# Mutating a nanobody against an HTH merR-type domain-containing protein

The target was an HTH merR-type domain-containing protein from an Actinomycetota bacterium.

Target sequence: MTSDDRLDPIDRALAELVSRPADATELLTLEQLAERTGVSIVLLEAIEREGFLAPVGQGADRRYTSADVATVEAGLALLDAGLPLGELLDLARRFDEAARGVADRAVDLFVRFVRDPVHGTAASREEATARLVAAFEEMLPAAGTVVAHHFRRLLLDRARARVEDTSP

Starting nanobody (numbered sequentially, not by an antibody scheme): QVQLQESGGGLVQAGGSLRLSCAASGTTVSDYIVGWYRQAPGKERELVAGIFSDGSTFYADSVKSRFTISRDNAKNTVYLQMNSLKPEDTAVYYCAAALIRGPGKLYWGQGTQVTVSS

Folding the sequences together gives this model.
């Protein structure tokens, strides 16, 4: 138990929501993740250290999710395409560093414009909790979609610019 | 058959240095990811440093800047240079080797004790 036991019920519900997997899919040990993906435990631990695996639980109860499987499989596709592993891990670290400030800002906006107004206007604790959970479940995927599409567009723009610059 | 033999452990005062060696036989060590793990009494084994086949390296935050992993292909050996040692670095140190792909068979050495006194 953490200091979260003293949160009001609305904030406790939100904290629980952000702590559990997005759906009720696989919960794998590290050894099971290695077996599922065909990737060595040493590499998986390196990827986790760079912040790109998000296991739940601690110690012996640590489990990896279907999102972690998807991340590992995407990384393998990049390796198969010819990216050196060290460069891929460096890119991952640089992406994580660049994204932290934006993520902090996004969370601040959710607190200021969603959580706080719900806290101040809901007729009951149950209503407030239901409104917060619904808002979070809608907004998190929407934010992910915007970021993924925007980053893909940037990659294509940068690739096009590079091809045009190398034309004789 | 892949075999790994660690050496270079011992007793050292805080602030001192040690160099661990992981000599490989039965394989070419540069074809593997080689990791150094450590296990203190009553704790889980943890990965502290690794070197990939392409020569790139990674480190746990607790040892970054103090430990350096390297590989000498001519000697088929991976080294862990440990500087500025602290009592909390006291552990049995193991090297392990794995391919990037393949179901997770790890080849482990037998371990070498590092003890850092205050």
């Amino acid at each position: 138990m953490t200091s979260d036991d003293r949160l009001d019920p609305i904030d406790r519900a939100l904290a629980e929501l952000v702590s559990r997997p997005a759906d009720a899919t696989e919960l794998l040990t590290l050894e099971q993740l290695a077996e599922r993906t065909g990737v060595s435990i040493v590499l998986l631990e390196a990827i986790e250290r760079e912040g790109f695996l998000a296991p739940v639980g601690q110690g012996a109860d640590r489990r990896y999710t279907s999102a972690d499987v998807a991340t590992v499989e995407a990384g393998l596709a990049l390796l198969d395409a010819g990216l050196p592993l060290g460069e891929l891990l460096d890119l991952a670290r640089r992406f994580d560093e660049a994204a932290r400030g934006v993520a902090d800002r996004a969370v601040d906006l959710f607190v200021r414009f969603v959580r706080d107004p719900v806290h101040g206007t809901a007729a009951s604790r149950e209503e407030a909790t239901a409104r917060l959970v619904a808002a979070f479940e809608e907004m998190l995927p929407a934010a992910g979609t915007v970021v993924a599409h925007h980053f893909r567009r940037l990659l294509l723009d940068r690739a096009r610019a590079r091809v045009e610059d190398t034309s004789p | 058959q892949v075999q790994l033999q660690e050496s270079g452990g011992g007793l050292v005062q805080a602030g001192g240095s040690l160099r661990l060696s992981c000599a490989a036989s039965g394989t070419t060590v540069s074809d593997y990811i080689v990791g150094w793990y450590r296990q203190a009494p009553g704790k889980e084994r943890e990965l502290v440093a690794g070197i990939f086949s392409d020569g790139s390296t990674f480190y746990a935050d607790s040892v970054k800047s103090r430990f350096t992993i390297s590989r000498d292909n001519a000697k088929n050996t991976v080294y862990l240079q440990m500087n500025s040692l602290k009592p909390e670095d006291t552990a049995v140190y193991y090297c392990a080797a794995a391919l990037i792909r393949g179901p997770g068979k790890l080849y482990w050495g037998q371990g070498t004790q590092v003890t850092v006194s205050s």

All structures here are computed models, and all binding outcomes are predictions drawn from them rather than measurements.

## Step 1: R101H

The binder's Arg101, in CDR3, lay against the target's Leu76 and formed a salt bridge with its Asp80. Of the starting design and the R101H variant, the better predicted binder was the starting design, which remained the incumbent. The variant could not be placed reliably on the target. Histidine's short, polar side chain may fill this site less well.

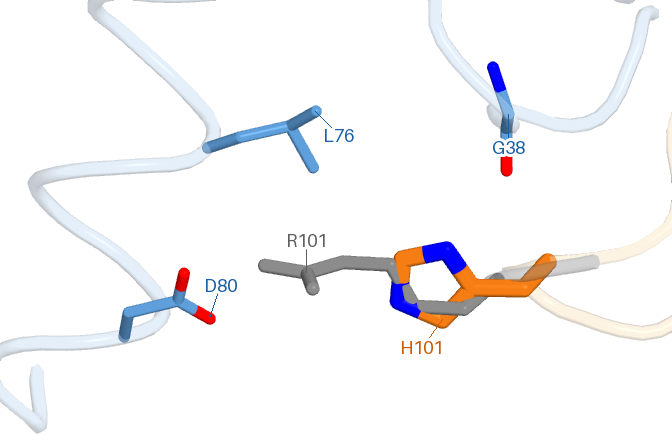
R101H near the target's Gly38, Leu76 and Asp80, with the old side chain gray, the new one orange and target residues blue. The close-ups each come from a single predicted structure, whose polar contacts are dashed; the text counts only contacts that most of the models share.

## Step 2: I33W/L106S

The binder's Ile33, in CDR1, touched the target's Val42, while Leu106, in CDR3, touched the target's Ile41. Predicted binding under I33W/L106S was impaired, and no dependable complex emerged. Tryptophan may have crowded the interface, or serine may have given up useful contact.

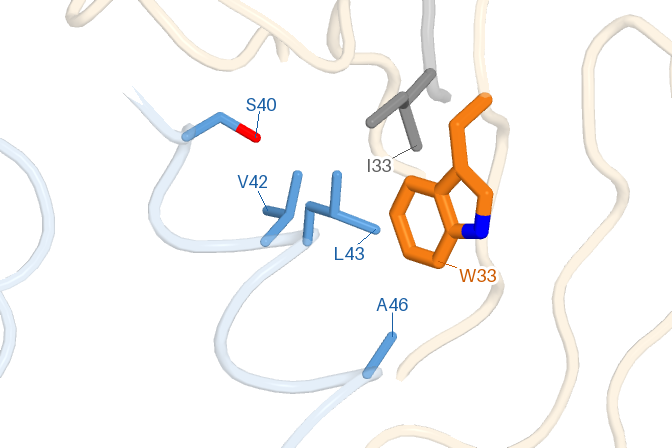
I33W with the target's Ser40, Val42, Leu43 and Ala46.

## Step 3: F52Y/F58A

In the binder's CDR2, Phe52 rested on the target's Leu43, Leu85 and Leu89, and Phe58 on its Ala46. F52Y/F58A weakened predicted binding, leaving the binder's placement uncertain. A hydroxyl among leucines and the loss of a ring could each be costly, but this step did not separate them.

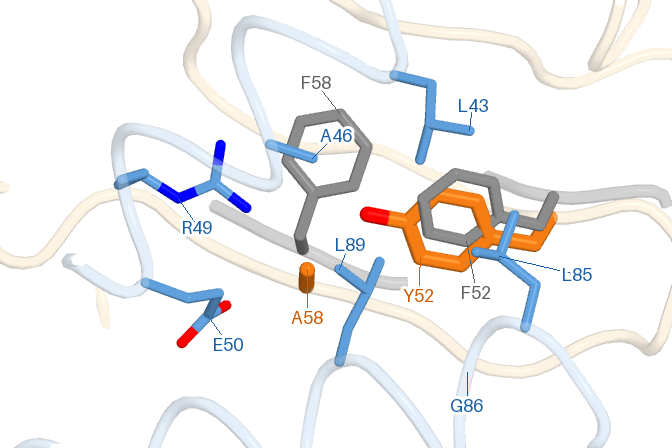
F52Y/F58A with the target's Leu43, Ala46, Arg49, Glu50, Leu85, Gly86 and Leu89.

## Step 4: F58Y/I100Y

The binder's Phe58 covered the target's Ala46. Its Ile100, in CDR3, touched the target's Leu85 and made a backbone-to-backbone hydrogen bond with the target's Ser40. With F58Y/I100Y, modelled binding worsened, and no arrangement was convincing. Tyrosine at 100 might have disturbed the backbone pairing, though either mutation could have been responsible.

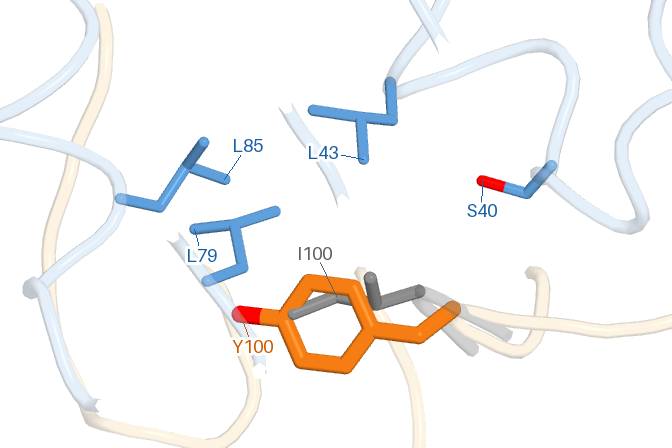
I100Y with the target's Ser40, Leu43, Leu79 and Leu85.

## Step 5: L99I/R101F

The binder's Leu99, in CDR3, hydrogen-bonded through its backbone to the target's Ser40, and Arg101 met the target's Leu76 and Asp80. L99I/R101F left the predicted hold on the target about as it was, and the incumbent stayed.

Ile99 kept the backbone bond, while Phe101 kept the Leu76 contact without the salt bridge. That bridge therefore seemed dispensable, at least in this pairing, perhaps because a large nonpolar ring compensated.

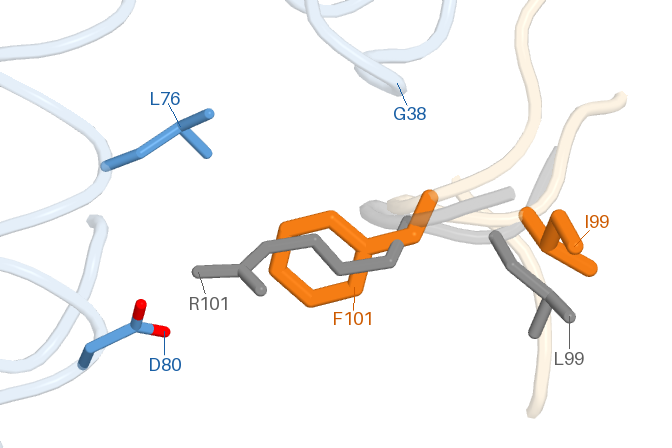
L99I/R101F with the target's Gly38, Leu76 and Asp80.

## Step 6: D54E/F58I

The binder's Asp54, in CDR2, hydrogen-bonded to the backbone of the target's Gly86, and Phe58 lay on the target's Ala46. Between the incumbent and D54E/F58I, the prediction favored the incumbent. The variant had no trustworthy docked structure. Glutamate's extra carbon may have misplaced the carboxylate, or isoleucine may have been a poor substitute for a flat ring.

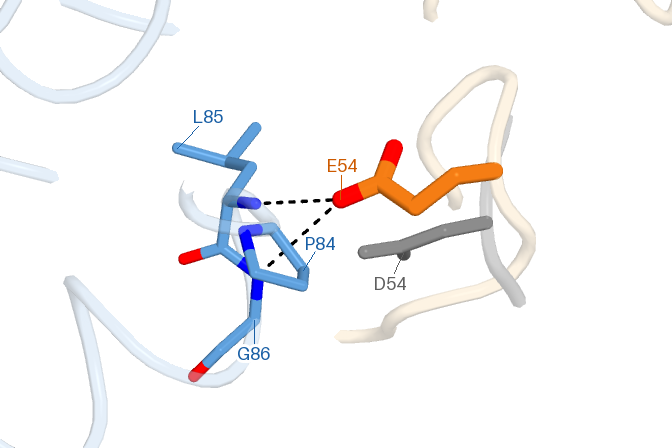
D54E with the target's Pro84, Leu85 and Gly86.

## Step 7: F58Y/R101V

This step replaced the binder's Phe58, on the target's Ala46, and Arg101, beside the target's Leu76 and Asp80. Computed binding under F58Y/R101V was impaired, with no reliable placement. Valine may be too short to reach either of arginine's partners, but its effect was not isolated.

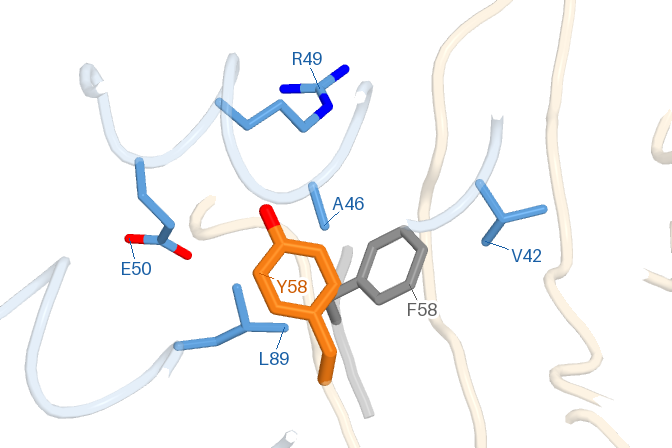
F58Y with the target's Val42, Ala46, Arg49, Glu50 and Leu89.

## Step 8: I33F

The binder's Ile33 sat against the target's Val42. I33F weakened predicted binding, and the complex could not be modelled with confidence. Together with the earlier tryptophan variant, this suggested too little room for an aromatic ring here.

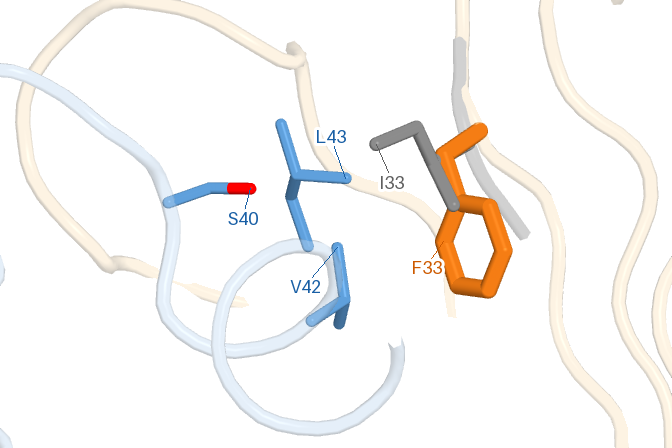
I33F with the target's Ser40, Val42 and Leu43.

## Step 9: P103V

The binder's Pro103, in CDR3, had no persistent contact with the target. With P103V, predicted binding improved, and the variant became the incumbent.

Val103 nestled against the target's Ala34, Glu35 and Gly38, where a helix gives way to a loop. Elsewhere, the binder's Thr57 gained a backbone hydrogen bond to the target's Arg93, and Ile100 reached the target's Leu43. Valine probably supplied a compact nonpolar surface, and removing proline's backbone constraint may have let CDR3 settle.

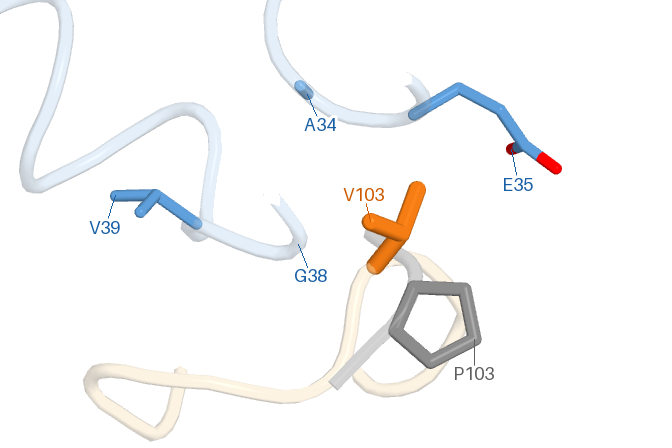
P103V with the target's Ala34, Glu35, Gly38 and Val39.

## Step 10: F58Y

In the new incumbent, the binder's Phe58 still lay on the target's Ala46. F58Y alone left the predicted hold looser, with no well-defined complex. The added hydroxyl was evidently unhelpful in this background, although the contacts did not explain why.

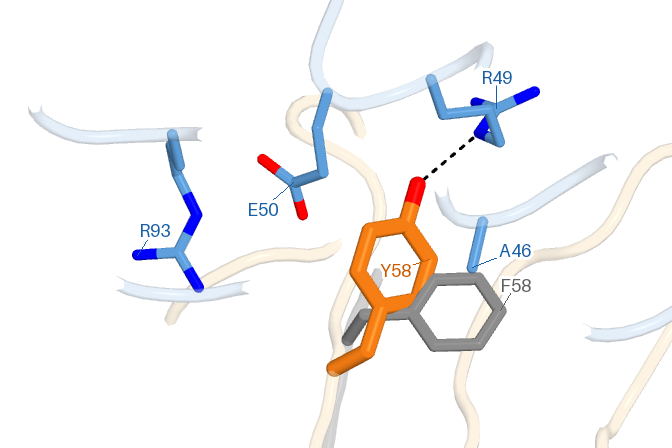
F58Y with the target's Ala46, Arg49, Glu50 and Arg93.

## Step 11: L99Y

The binder's Leu99 engaged the target's Ser40 through its backbone. Of the incumbent and the L99Y variant, neither was clearly the better predicted binder, so the incumbent stayed. Tyr99 kept the same hydrogen bond, probably because that bond did not involve the side chain.

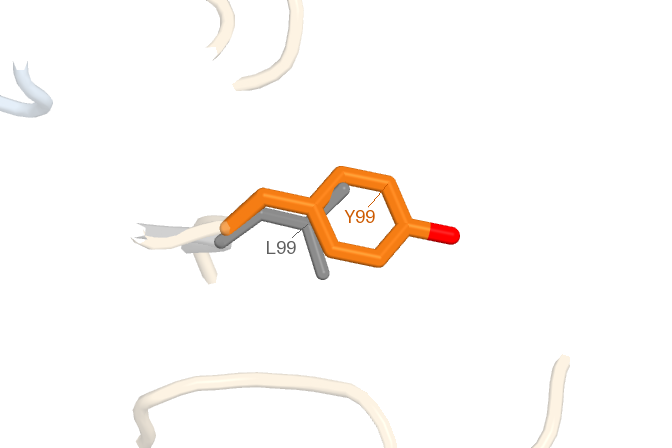
L99Y, with no target residue close enough to be drawn.

## Step 12: F58Y/L99R

The binder's Phe58 touched the target's Ala46, and the backbone of Leu99 bonded to the target's Ser40. Predicted binding under F58Y/L99R was severely impaired, and no credible placement emerged. The drop exceeded that of F58Y alone, hinting that position 99 accepted a positive charge less readily than the uncharged replacements.

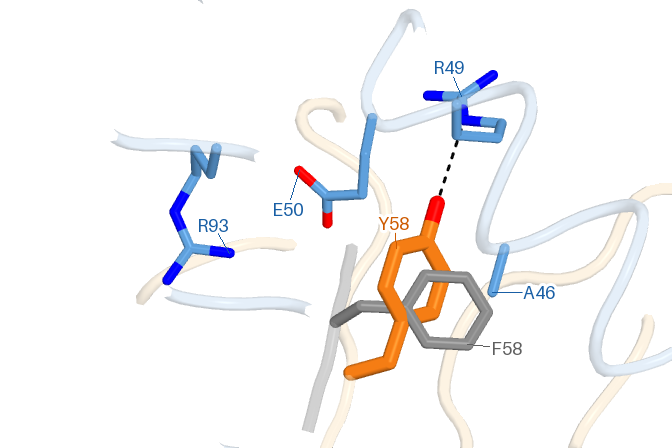
F58Y with the target's Ala46, Arg49, Glu50 and Arg93.

## Step 13: T57Y

The binder's Thr57, in CDR2, made a backbone hydrogen bond with the target's Arg93. T57Y left predicted binding essentially unchanged and was not kept. Tyr57 only grazed Arg93, suggesting that the lost bond contributed little.

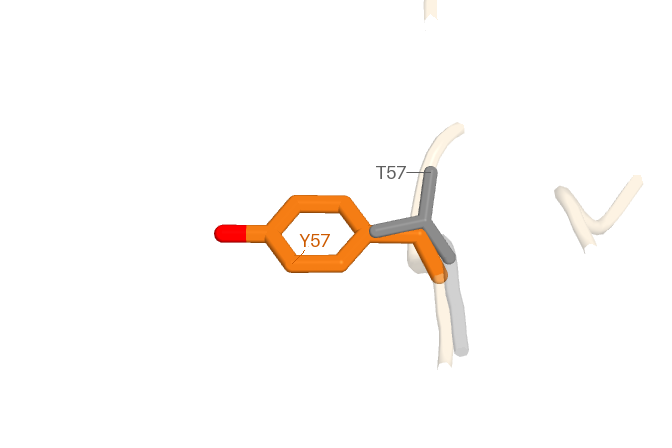
T57Y, with no target residue close enough to be drawn.

## Step 14: F58Y/L106E

The binder's Phe58 rested on the target's Ala46, while Leu106 by now only brushed the target's Val42. With F58Y/L106E, modelled binding improved, and both mutations entered the incumbent.

Tyr58 stayed on Ala46. Glu106 hydrogen-bonded to the backbone of the target's Ile41 and lay against Val42. The binder's Phe52 and Ile100 gained contact with the target's Ala46 and Leu79, respectively, while Thr57 lost its bond to the target's Arg93.

Because F58Y alone had lowered predicted binding in the same background, the gain probably came from Glu106, on its own or together with Tyr58. A carboxylate can accept a hydrogen bond from a backbone amide, which leucine's side chain cannot.

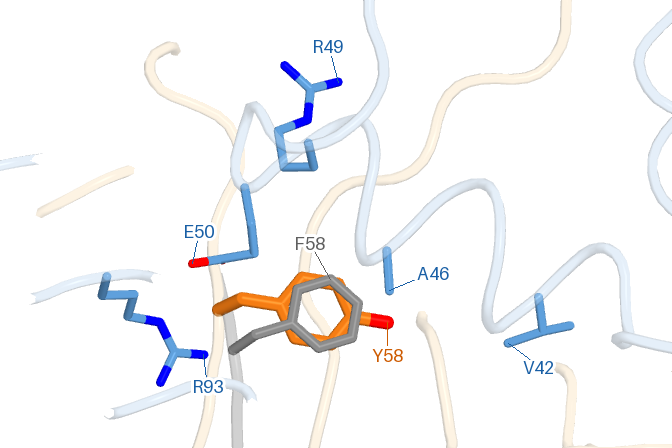
F58Y with the target's Val42, Ala46, Arg49, Glu50 and Arg93.

## Step 15: F52T/S56F

In CDR2, the binder's Phe52 touched the target's Ala46, Leu85 and Leu89, whereas Ser56 had no lasting contact. F52T/S56F left the predicted hold far tighter, and both mutations were kept.

Thr52 retained only Leu85, while Phe56 spread across the target's Glu50, Gly86, Leu89, Asp90 and Arg93. The binder's Thr57 regained its bond to Arg93. Its Leu47 traded a backbone hydrogen bond with the target's Arg49 for close packing, and Glu106 left the target's Val42.

The smaller threonine may have made room for a better-placed ring, able to cover Leu89 and the carbon stems of charged side chains. Neither mutation was tried alone, so the credit belongs to the pair.

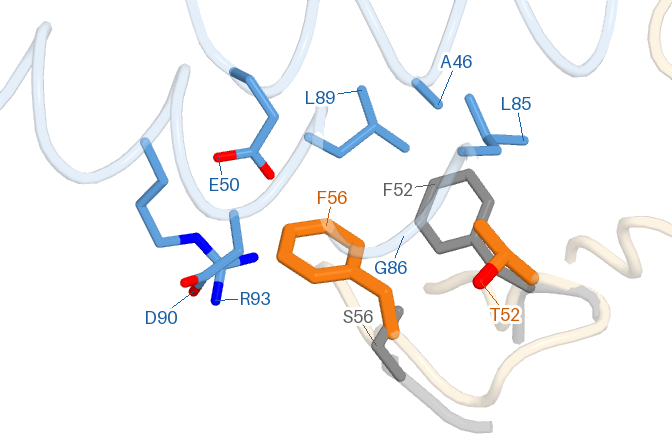
F52T/S56F with the target's Ala46, Glu50, Leu85, Gly86, Leu89, Asp90 and Arg93.

## The resulting design

The best design overall carried F52T/S56F/F58Y/P103V/L106E. Its predicted binding was far better than the starting design's, and its interface was modelled with confidence.

Final sequence: QVQLQESGGGLVQAGGSLRLSCAASGTTVSDYIVGWYRQAPGKERELVAGITSDGFTYYADSVKSRFTISRDNAKNTVYLQMNSLKPEDTAVYYCAAALIRGVGKEYWGQGTQVTVSS

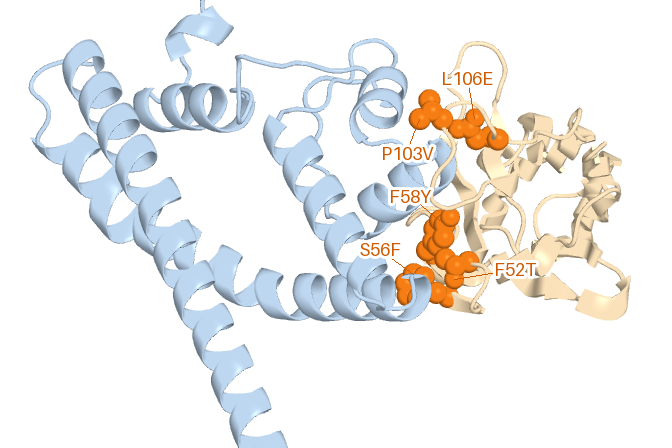
The whole final complex, with the target pale blue, the binder pale orange and side chains that differ from the start as orange spheres.

## What this target wants from a binder

The predictions favor branched aliphatic side chains on the target's nonpolar patch of Val42, Leu43, Leu79 and Leu85, supplied by the binder's Ile33 and Ile100. Nearby, they favor a small residue at binder position 52 paired with phenylalanine at 56, reaching the target's helix from Gly86 to Arg93.

In CDR3, they favor backbone hydrogen bonds from positions 99, 100 and 102 to the target's Gly38–Ser40 loop, valine at 103 and glutamate at 106 beside the backbone of the target's Ile41. Position 101 appears to need a large side chain, with arginine pairing with the target's Asp80 and phenylalanine a plausible alternative.

The final model also retains the binder's Asp54 against the target's Gly86 and an aromatic ring at 58 over the target's Ala46. The binder's framework residues Arg45 and Asp61, never mutated, form salt bridges with the target's Glu45 and Arg49, respectively.

The predictions disfavor aromatics at binder position 33, histidine at 101 and tyrosine at 58 as a lone change. Arginine at 99, tyrosine at 52 or 100, glutamate at 54, alanine or isoleucine at 58, valine at 101 and serine at 106 also warrant caution, though each was tried only alongside another mutation.